# Tuning a minibinder against a Burkholderiales glyoxalase

The target is a glyoxalase from Burkholderiales.

Target sequence: MMPTIFVLDVPEFLPLVMHAQEVSELAVTGPRLGYYRIQSQGTITLHRKALGFKPAVWHGALTGGLIGQVEHFDNDELRIGELHKS

Starting binder: SFEEELKNLLENVAEVLKKEVAKMPEKELKDLIETMEKLVKKHRKNFTAANARIWIRVFAPHGKKAEEIVKLLEEVLKEKESQ

Backbone model:
């Protein structure tokens, strides 16, 4: 399954959506049902400090959840890959 | 579809989130809880049962510090499961 993040359509999270719109590997859809959908054919890698997010906003941006293999997640970096076949 | 994906979010992220939130200094945890309370209250229509279950697992271990957000999320969960 393609890596996917759903980001709530609120001003606090807009820097993430704007970043994704500038990255050619990321496909942004929405807003729909109150969310933007951000998908990648490969990996999604996000860096909290590059987005200008405080830790509360960083963790809160995952409010919508995600789809994929969480390869790494901490206070500074999120990396999501596709789910592997069984 | 967009709607199906949102309803069927993979809950395996809950354990990763729970571990990272448990590492947060108390000030940052308080800020996260306040942020989440505001978001849930303002955007309740758009939350899903899956979203609520994920965040209940993340916040429940924090006891009284997170009591209000957990109660709010439990209300949302009941609402979405009855639809």
């Amino acid at each position: 399954m393609m890596p996917t993040i759903f980001v709530l359509d609120v001003p606090e999270f807009l820097p993430l959506v704007m970043h994704a719109q500038e990255v050619s590997e990321l496909a942004v859809t929405g807003p729909r049902l109150g969310y933007y959908r951000i998908q990648s054919q490969g990996t999604i890698t996000l860096h909290r400090k590059a987005l200008g997010f405080k830790p509360a906003v960083w963790h809160g941006a995952l409010t919508g959840g995600l789809i994929g293999q969480v390869e790494h997640f901490d206070n500074d970096e999120l990396r999501i890959g596709e789910l592997h076949k069984s | 579809s967009f709607e199906e994906e949102l309803k069927n979010l993979l809950e395996n992220v809950a354990e990763v989130l729970k571990k990272e939130v448990a590492k947060m200094p108390e000030k940052e945890l308080k800020d996260l809880i306040e942020t989440m309370e505001k978001l849930v209250k303002k955007h309740r229509k758009n939350f899903t049962a899956a979203n609520a279950r994920i965040w209940i697992r993340v916040f429940a271990p924090h006891g009284k510090k997170a009591e209000e957000i957990v109660k709010l999320l439990e209300e949302v969960l009941k609402e979405k499961e009855s639809q």

All structures and outcomes here are computed predictions, and none comes from an assay.

## Around target F13 and Y35

The first design combines T35->L and N51->Q. Binder T35 only grazes target A56, while N51 hydrogen-bonds to target Y35. With this pair, the binder ends up with far better predicted binding.

L35 rests against target F13 and V57, and Q51 keeps the hydrogen bond while adding another to the backbone of target G64. Both the hydrophobic leucine and the longer amide plausibly help. This design becomes the template, the best so far, on which further mutations are made.

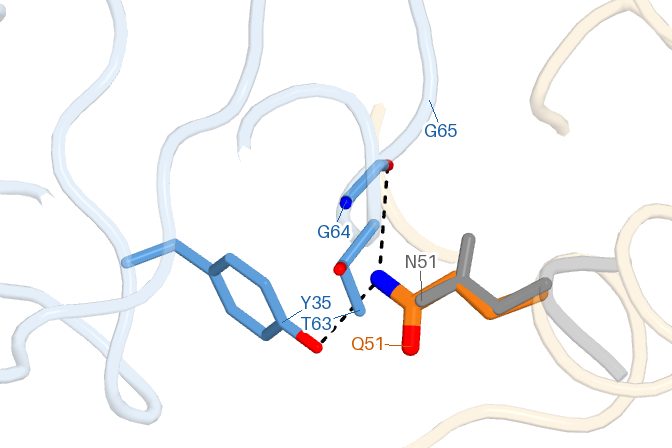
N51->Q near target Y35 and G64, with the old side chain gray, the new one orange and target residues blue. The close-ups each come from a single predicted structure, whose polar contacts are dashed; a bond that most other predictions lack is treated as absent in the text.

## Helices 1 and 2 along the target's strands and loops

Next come E3->H and E5->Q. Binder E3 forms a salt bridge with target R32, and E5 forms one with target R37 while touching F6 and I67. If we introduce both, we see looser binding in the model.

Both salt bridges disappear: H3 retains only target L33, and Q5 scarcely reaches the surface. The arginines probably favor acidic partners, though either mutation could carry the cost.

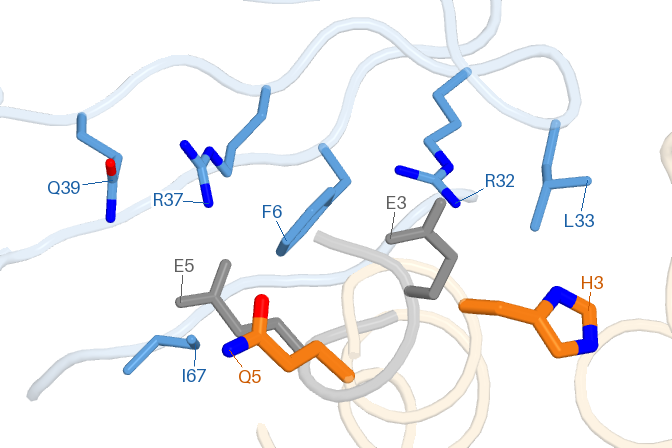
E3->H and E5->Q near target R32, R37 and F6.

E20->A shortens a binder side chain that lies against target F73. It would seem that this leaves predicted affinity where it was. Alanine still touches the ring, suggesting that the carboxylate adds little. The template keeps E20.

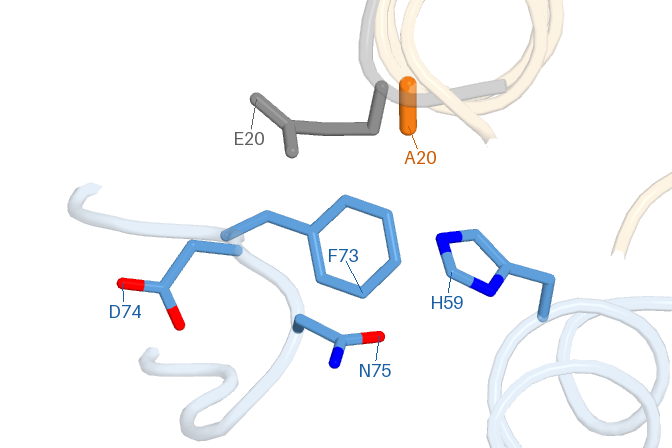
E20->A beside target H59, F73 and D74.

V13->I and E28->D alter the binder's contacts with target L66 and P55, respectively. As for this pair, the binder is predicted to bind better.

Both residues keep their partners, and binder F47 gains a contact with target L8. Isoleucine may fill the space beside the target's leucine more fully, but its effect cannot be separated from that of D28. Both mutations enter the template.

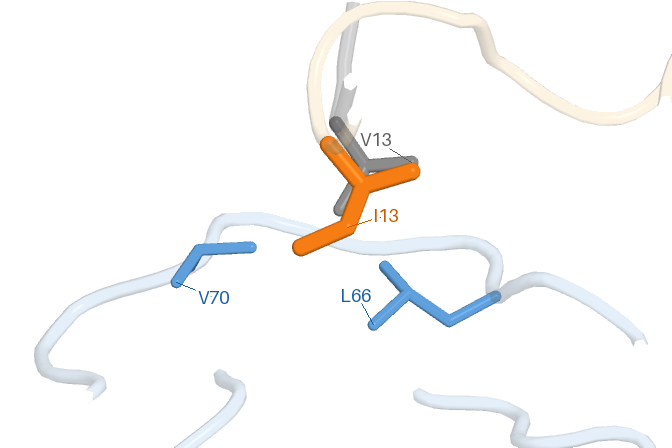
V13->I beside target L66 and V70.

Another design pairs E5->D, at the salt bridge to target R37, with E20->M, where the glutamate now touches target F73 and D74. If we introduce these, we can expect looser binding. Both new residues keep the same partners, salt bridge included, so the contacts do not explain the decline.

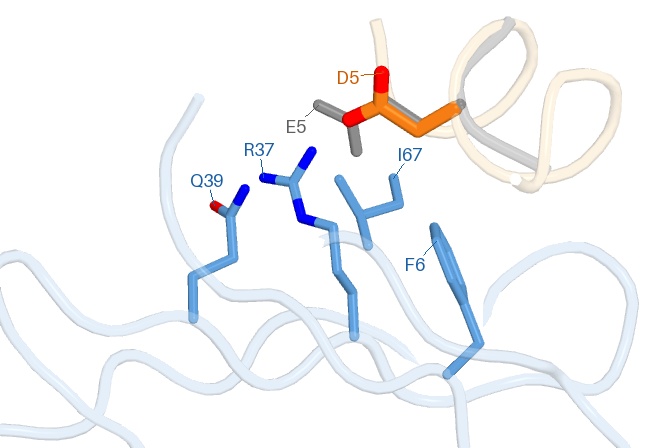
E5->D near target F6, R37 and I67.

## Helices 3 and 4 against target P55 to G64

D28->N changes the binder residue on target P55, and L35->F the one against target F13 and V57. Together they would seem to leave predicted affinity lower.

N28 stays on the proline, while F35 spreads to target E12, A56 and G60. Binder W55 loses its hydrogen bond to the backbone of target T63, so the larger ring may be shifting the binder. More contacts need not mean a better fit.

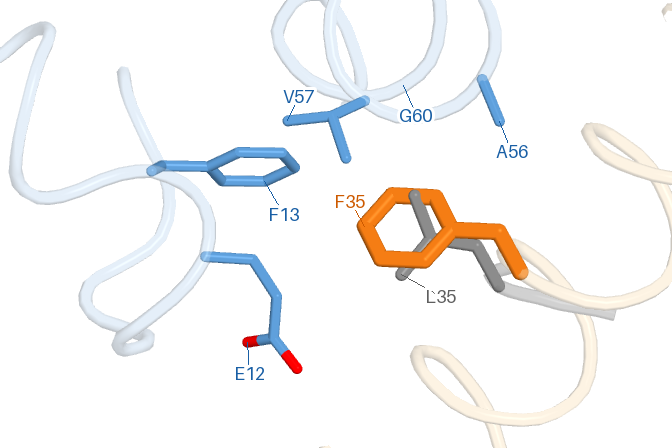
L35->F among target E12, F13, A56, V57 and G60.

Q51->L replaces the binder amide that hydrogen-bonds to target Y35 and the G64 backbone. With this mutation alone, the binder ends up binding far worse in the model.

Leucine touches target T63 but can make neither bond, and binder W55 loses its backbone bond too. This site appears to need a polar tip, which a hydrophobic side chain of similar size cannot replace.

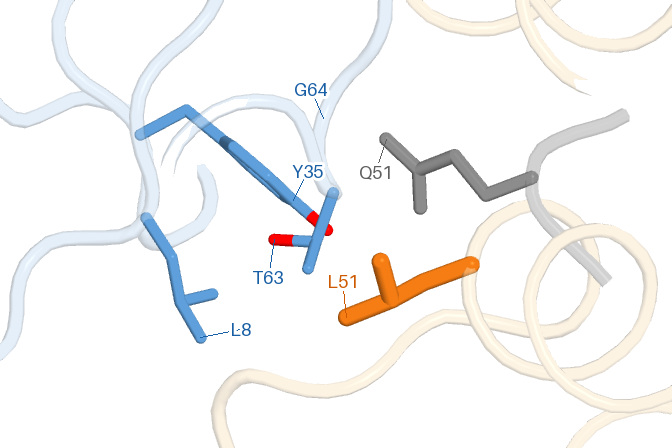
Q51->L near target Y35, T63 and G64.

The next design joins D28->L, at target P55, with M36->N, where the methionine only brushes target T63. If we introduce both, we see much looser predicted binding.

L28 touches target P55 and A56, N36 finds no stable partner, and binder F47 and W55 lose interactions with target T63. Asparagine is polar and a poor helix former, so it may unsettle helix 3, although L28 could share the blame.

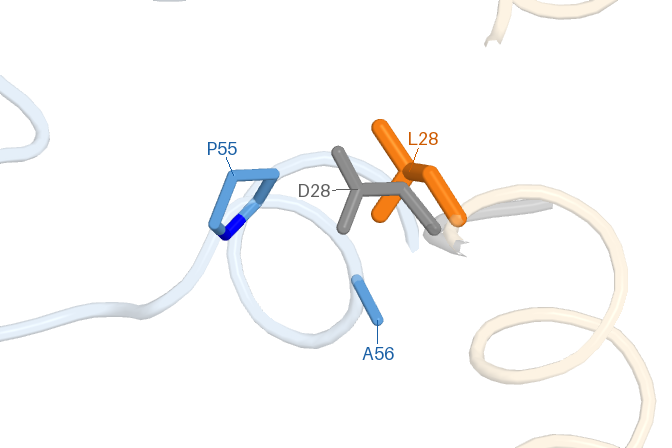
D28->L beside target P55 and A56.

## Around target F6, E12 and F13

L6->V trims a binder leucine nestled against target F6, L33 and Y35. It would seem that this lowers predicted affinity. V6 makes no lasting contact with the target, probably because valine is too short to reach this hydrophobic patch.

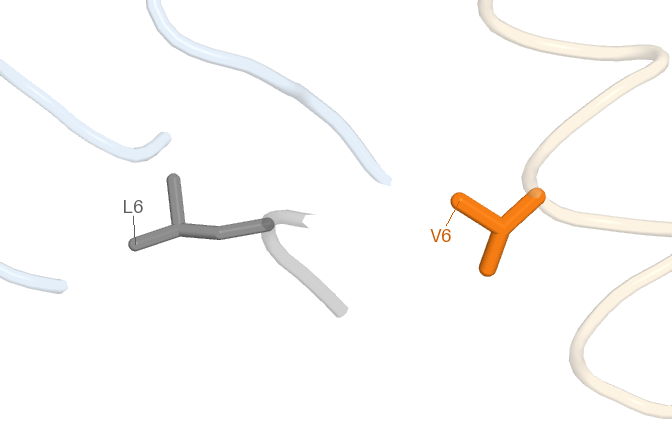
L6->V with the old binder laid onto the new pose and no target residue close enough to draw.

K38->I replaces the binder's salt-bridge partner for target E12. As for this mutation, the binder is expected to bind about as well as before. I38 has no steady partner, so the bridge seems dispensable, as is common when water competes for the charges. The template keeps K38.

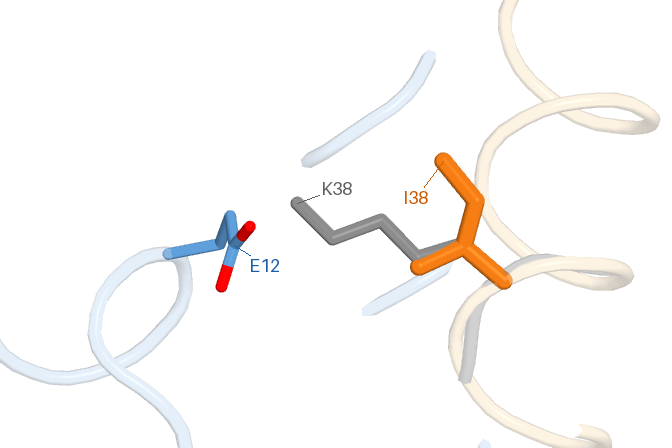
K38->I beside target E12.

L35->W and L39->Y enlarge two binder leucines, the first on target F13 and V57, the second on target L8, V10 and F13. If we introduce them, the prediction is much looser binding.

W35 trades target V57 for G60 and T63. Y39 gives up the hydrophobic patch and hydrogen-bonds to target E12. The rings are probably too bulky to sit where the leucines do.

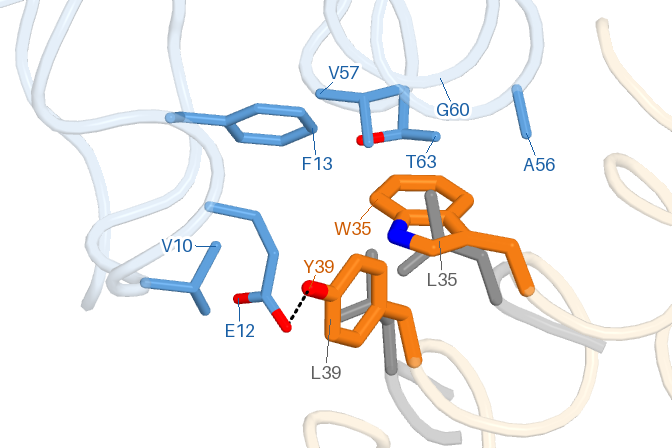
L35->W and L39->Y near target V10, E12, F13, V57 and G60.

## Around target H59 and its helix

E20->D keeps the charge but shortens the binder residue on target F73 and D74. This would seem to leave computed affinity lower.

D20 keeps those partners and adds a hydrogen bond to target H59. Farther off, binder L35 loses target F13, and binder F47 and W55 lose interactions with target T63. The local gain may come at the expense of the overall fit.

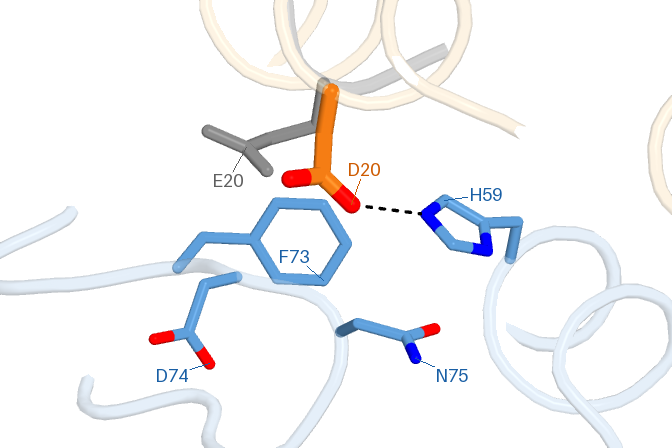
E20->D among target H59, F73 and D74.

L32->Y changes a binder leucine on target A56 and H59, and L39->V the one on target L8, V10 and F13. With these two, the binder ends up with worse predicted binding.

Y32 adds target G60, whereas V39 retains only target L8. Lost hydrophobic coverage is a likely cause, though the tyrosine's bulk may also matter.

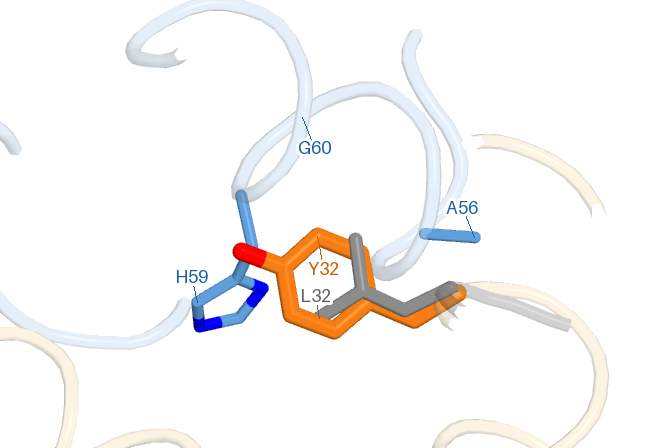
L32->Y beside target A56, H59 and G60.

E20->S puts a small polar residue at the binder's contact with target F73 and D74. If we introduce it, modelled binding holds steady.

S20 touches target F73 and hydrogen-bonds to target H59. Aspartate also bonds to that histidine, so such a bond seems to decide little by itself. The template is unchanged.

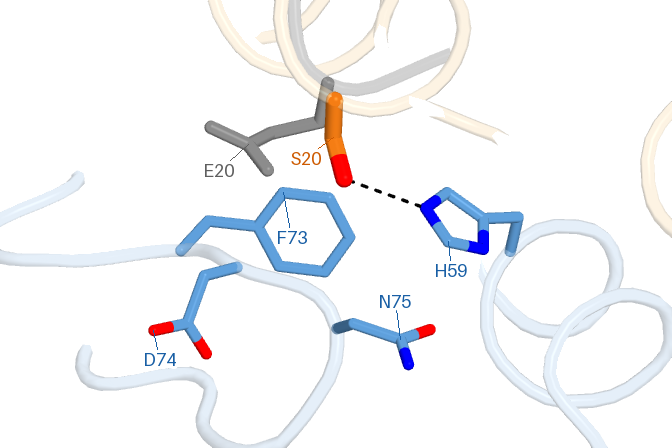
E20->S among target H59, F73 and D74.

D28->Y and L35->K revisit the binder's contacts with target P55 and with target F13 and V57. It would seem that the pair leaves predicted affinity far lower.

The model cannot place this binder reliably, so no new contacts can be read. Burying a lysine's charge against hydrophobic residues would be costly, but that is an inference, and Y28 may contribute.

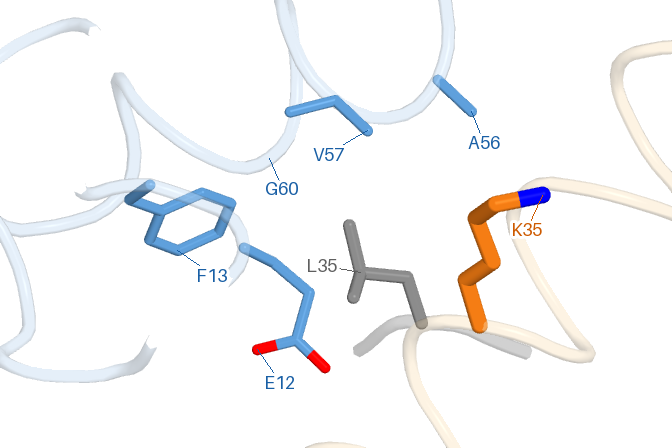
L35->K with target F13, A56 and V57.

## The binder's N-terminal region and target L8 and V10

L9->F changes a binder loop residue lying on target F6, G65 and L66, while L39->F changes the leucine on target L8, V10 and F13. As for this design, the binder is predicted to bind far worse.

F9 loses target F6, F39 keeps its partners and adds target E12, and binder W55 again loses its backbone bond. One or both rigid rings may wedge the surfaces apart.

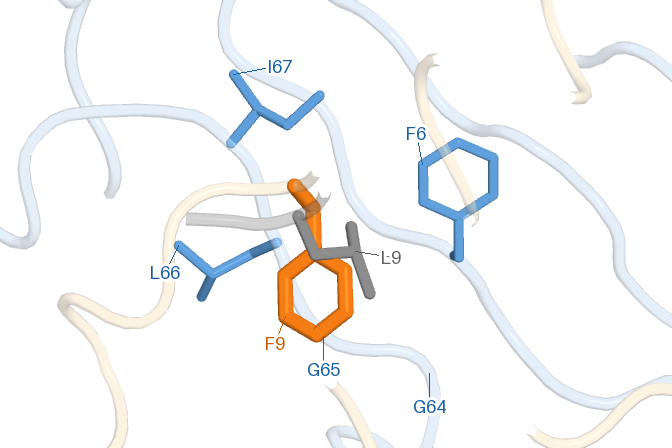
L9->F near target F6, G65 and L66.

L10->P alters the neighboring binder loop residue, which only skims target L66, I67 and L83. If we introduce it, we see tighter predicted binding.

P10 settles against target I67. Proline restricts the backbone and may hold the loop in a shape suited to this surface. Binder F47 loses target L8, suggesting that this contact is not essential. The design becomes the template.

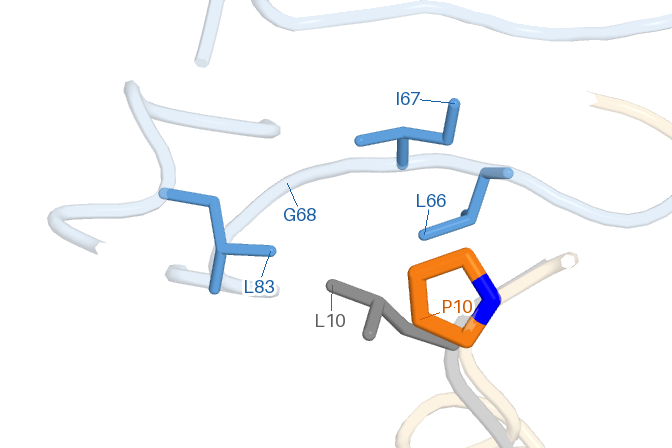
L10->P near target L66, I67, G68 and L83.

F2->Y and H43->W enlarge two binder rings. F2 lies among target F6, R32, Y35 and R37, and H43 touches target L8 and V10. The pair would seem to leave expected affinity lower.

Y2 hydrogen-bonds to the backbone of target T29, G30, Y35 and R37 but no longer packs against target Y35. W43 keeps the histidine's partners, and binder L9 loses target L66. The new bonds may not repay the cost of stripping water from a hydroxyl, or the tryptophan may crowd its site. Neither mutation is kept.

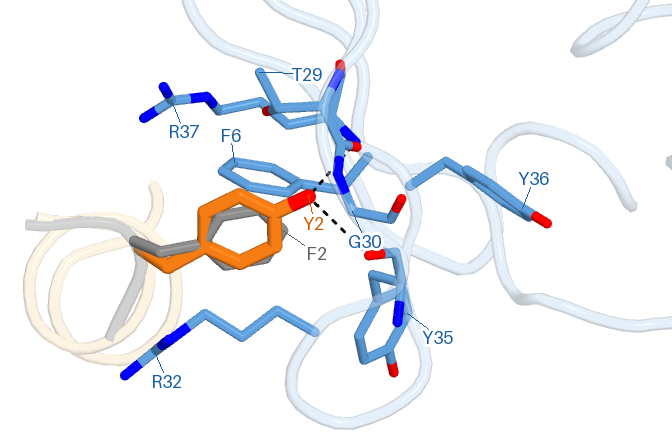
F2->Y among target F6, T29, G30, R32, Y35 and R37.

## What the whole interface favors

The best design carries L10->P, V13->I, E28->D, T35->L and N51->Q, and is predicted to bind far better than the start.

Its sequence: SFEEELKNLPENIAEVLKKEVAKMPEKDLKDLIELMEKLVKKHRKNFTAAQARIWIRVFAPHGKKAEEIVKLLEEVLKEKESQ

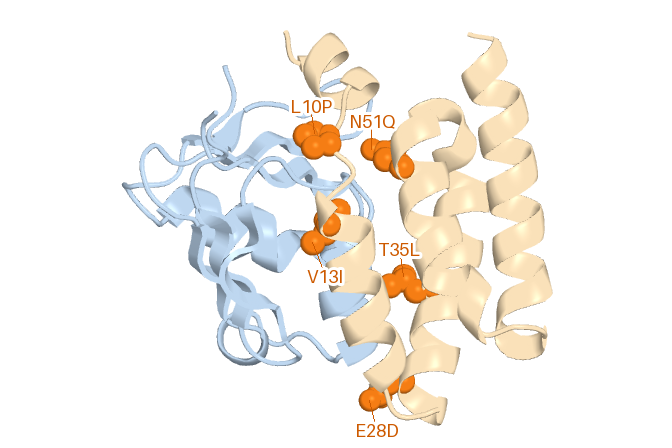
The final complex, with the target pale blue, the binder pale orange and side chains that differ from the start as orange spheres.

The clearest preferences come from single mutations. The predictions favor glutamine at binder position 51 to bond with target Y35 and G64, leucine at 6 to reach target F6, L33 and Y35, and proline at 10 beside target I67.

Paired mutations point less directly to leucines at binder positions 35 and 39 around target F13, and to keeping binder F2, L9, I13, D28, L32, M36 and H43. They also favor glutamates at 3 and 5, opposite the target's arginines. Charge seems to matter less at binder position 38, which accepts isoleucine, and at 20, which accepts alanine or serine, though not aspartate.

The predictions argue against aromatic rings in place of the interface leucines, valine at binder position 6 or 39, lysine at 35 and a hydrophobic residue at 51. Many weaker designs also lose the bond from binder W55 to the backbone of target T63, so the favored side chains are those that fit their own site while leaving the rest of the interface seated.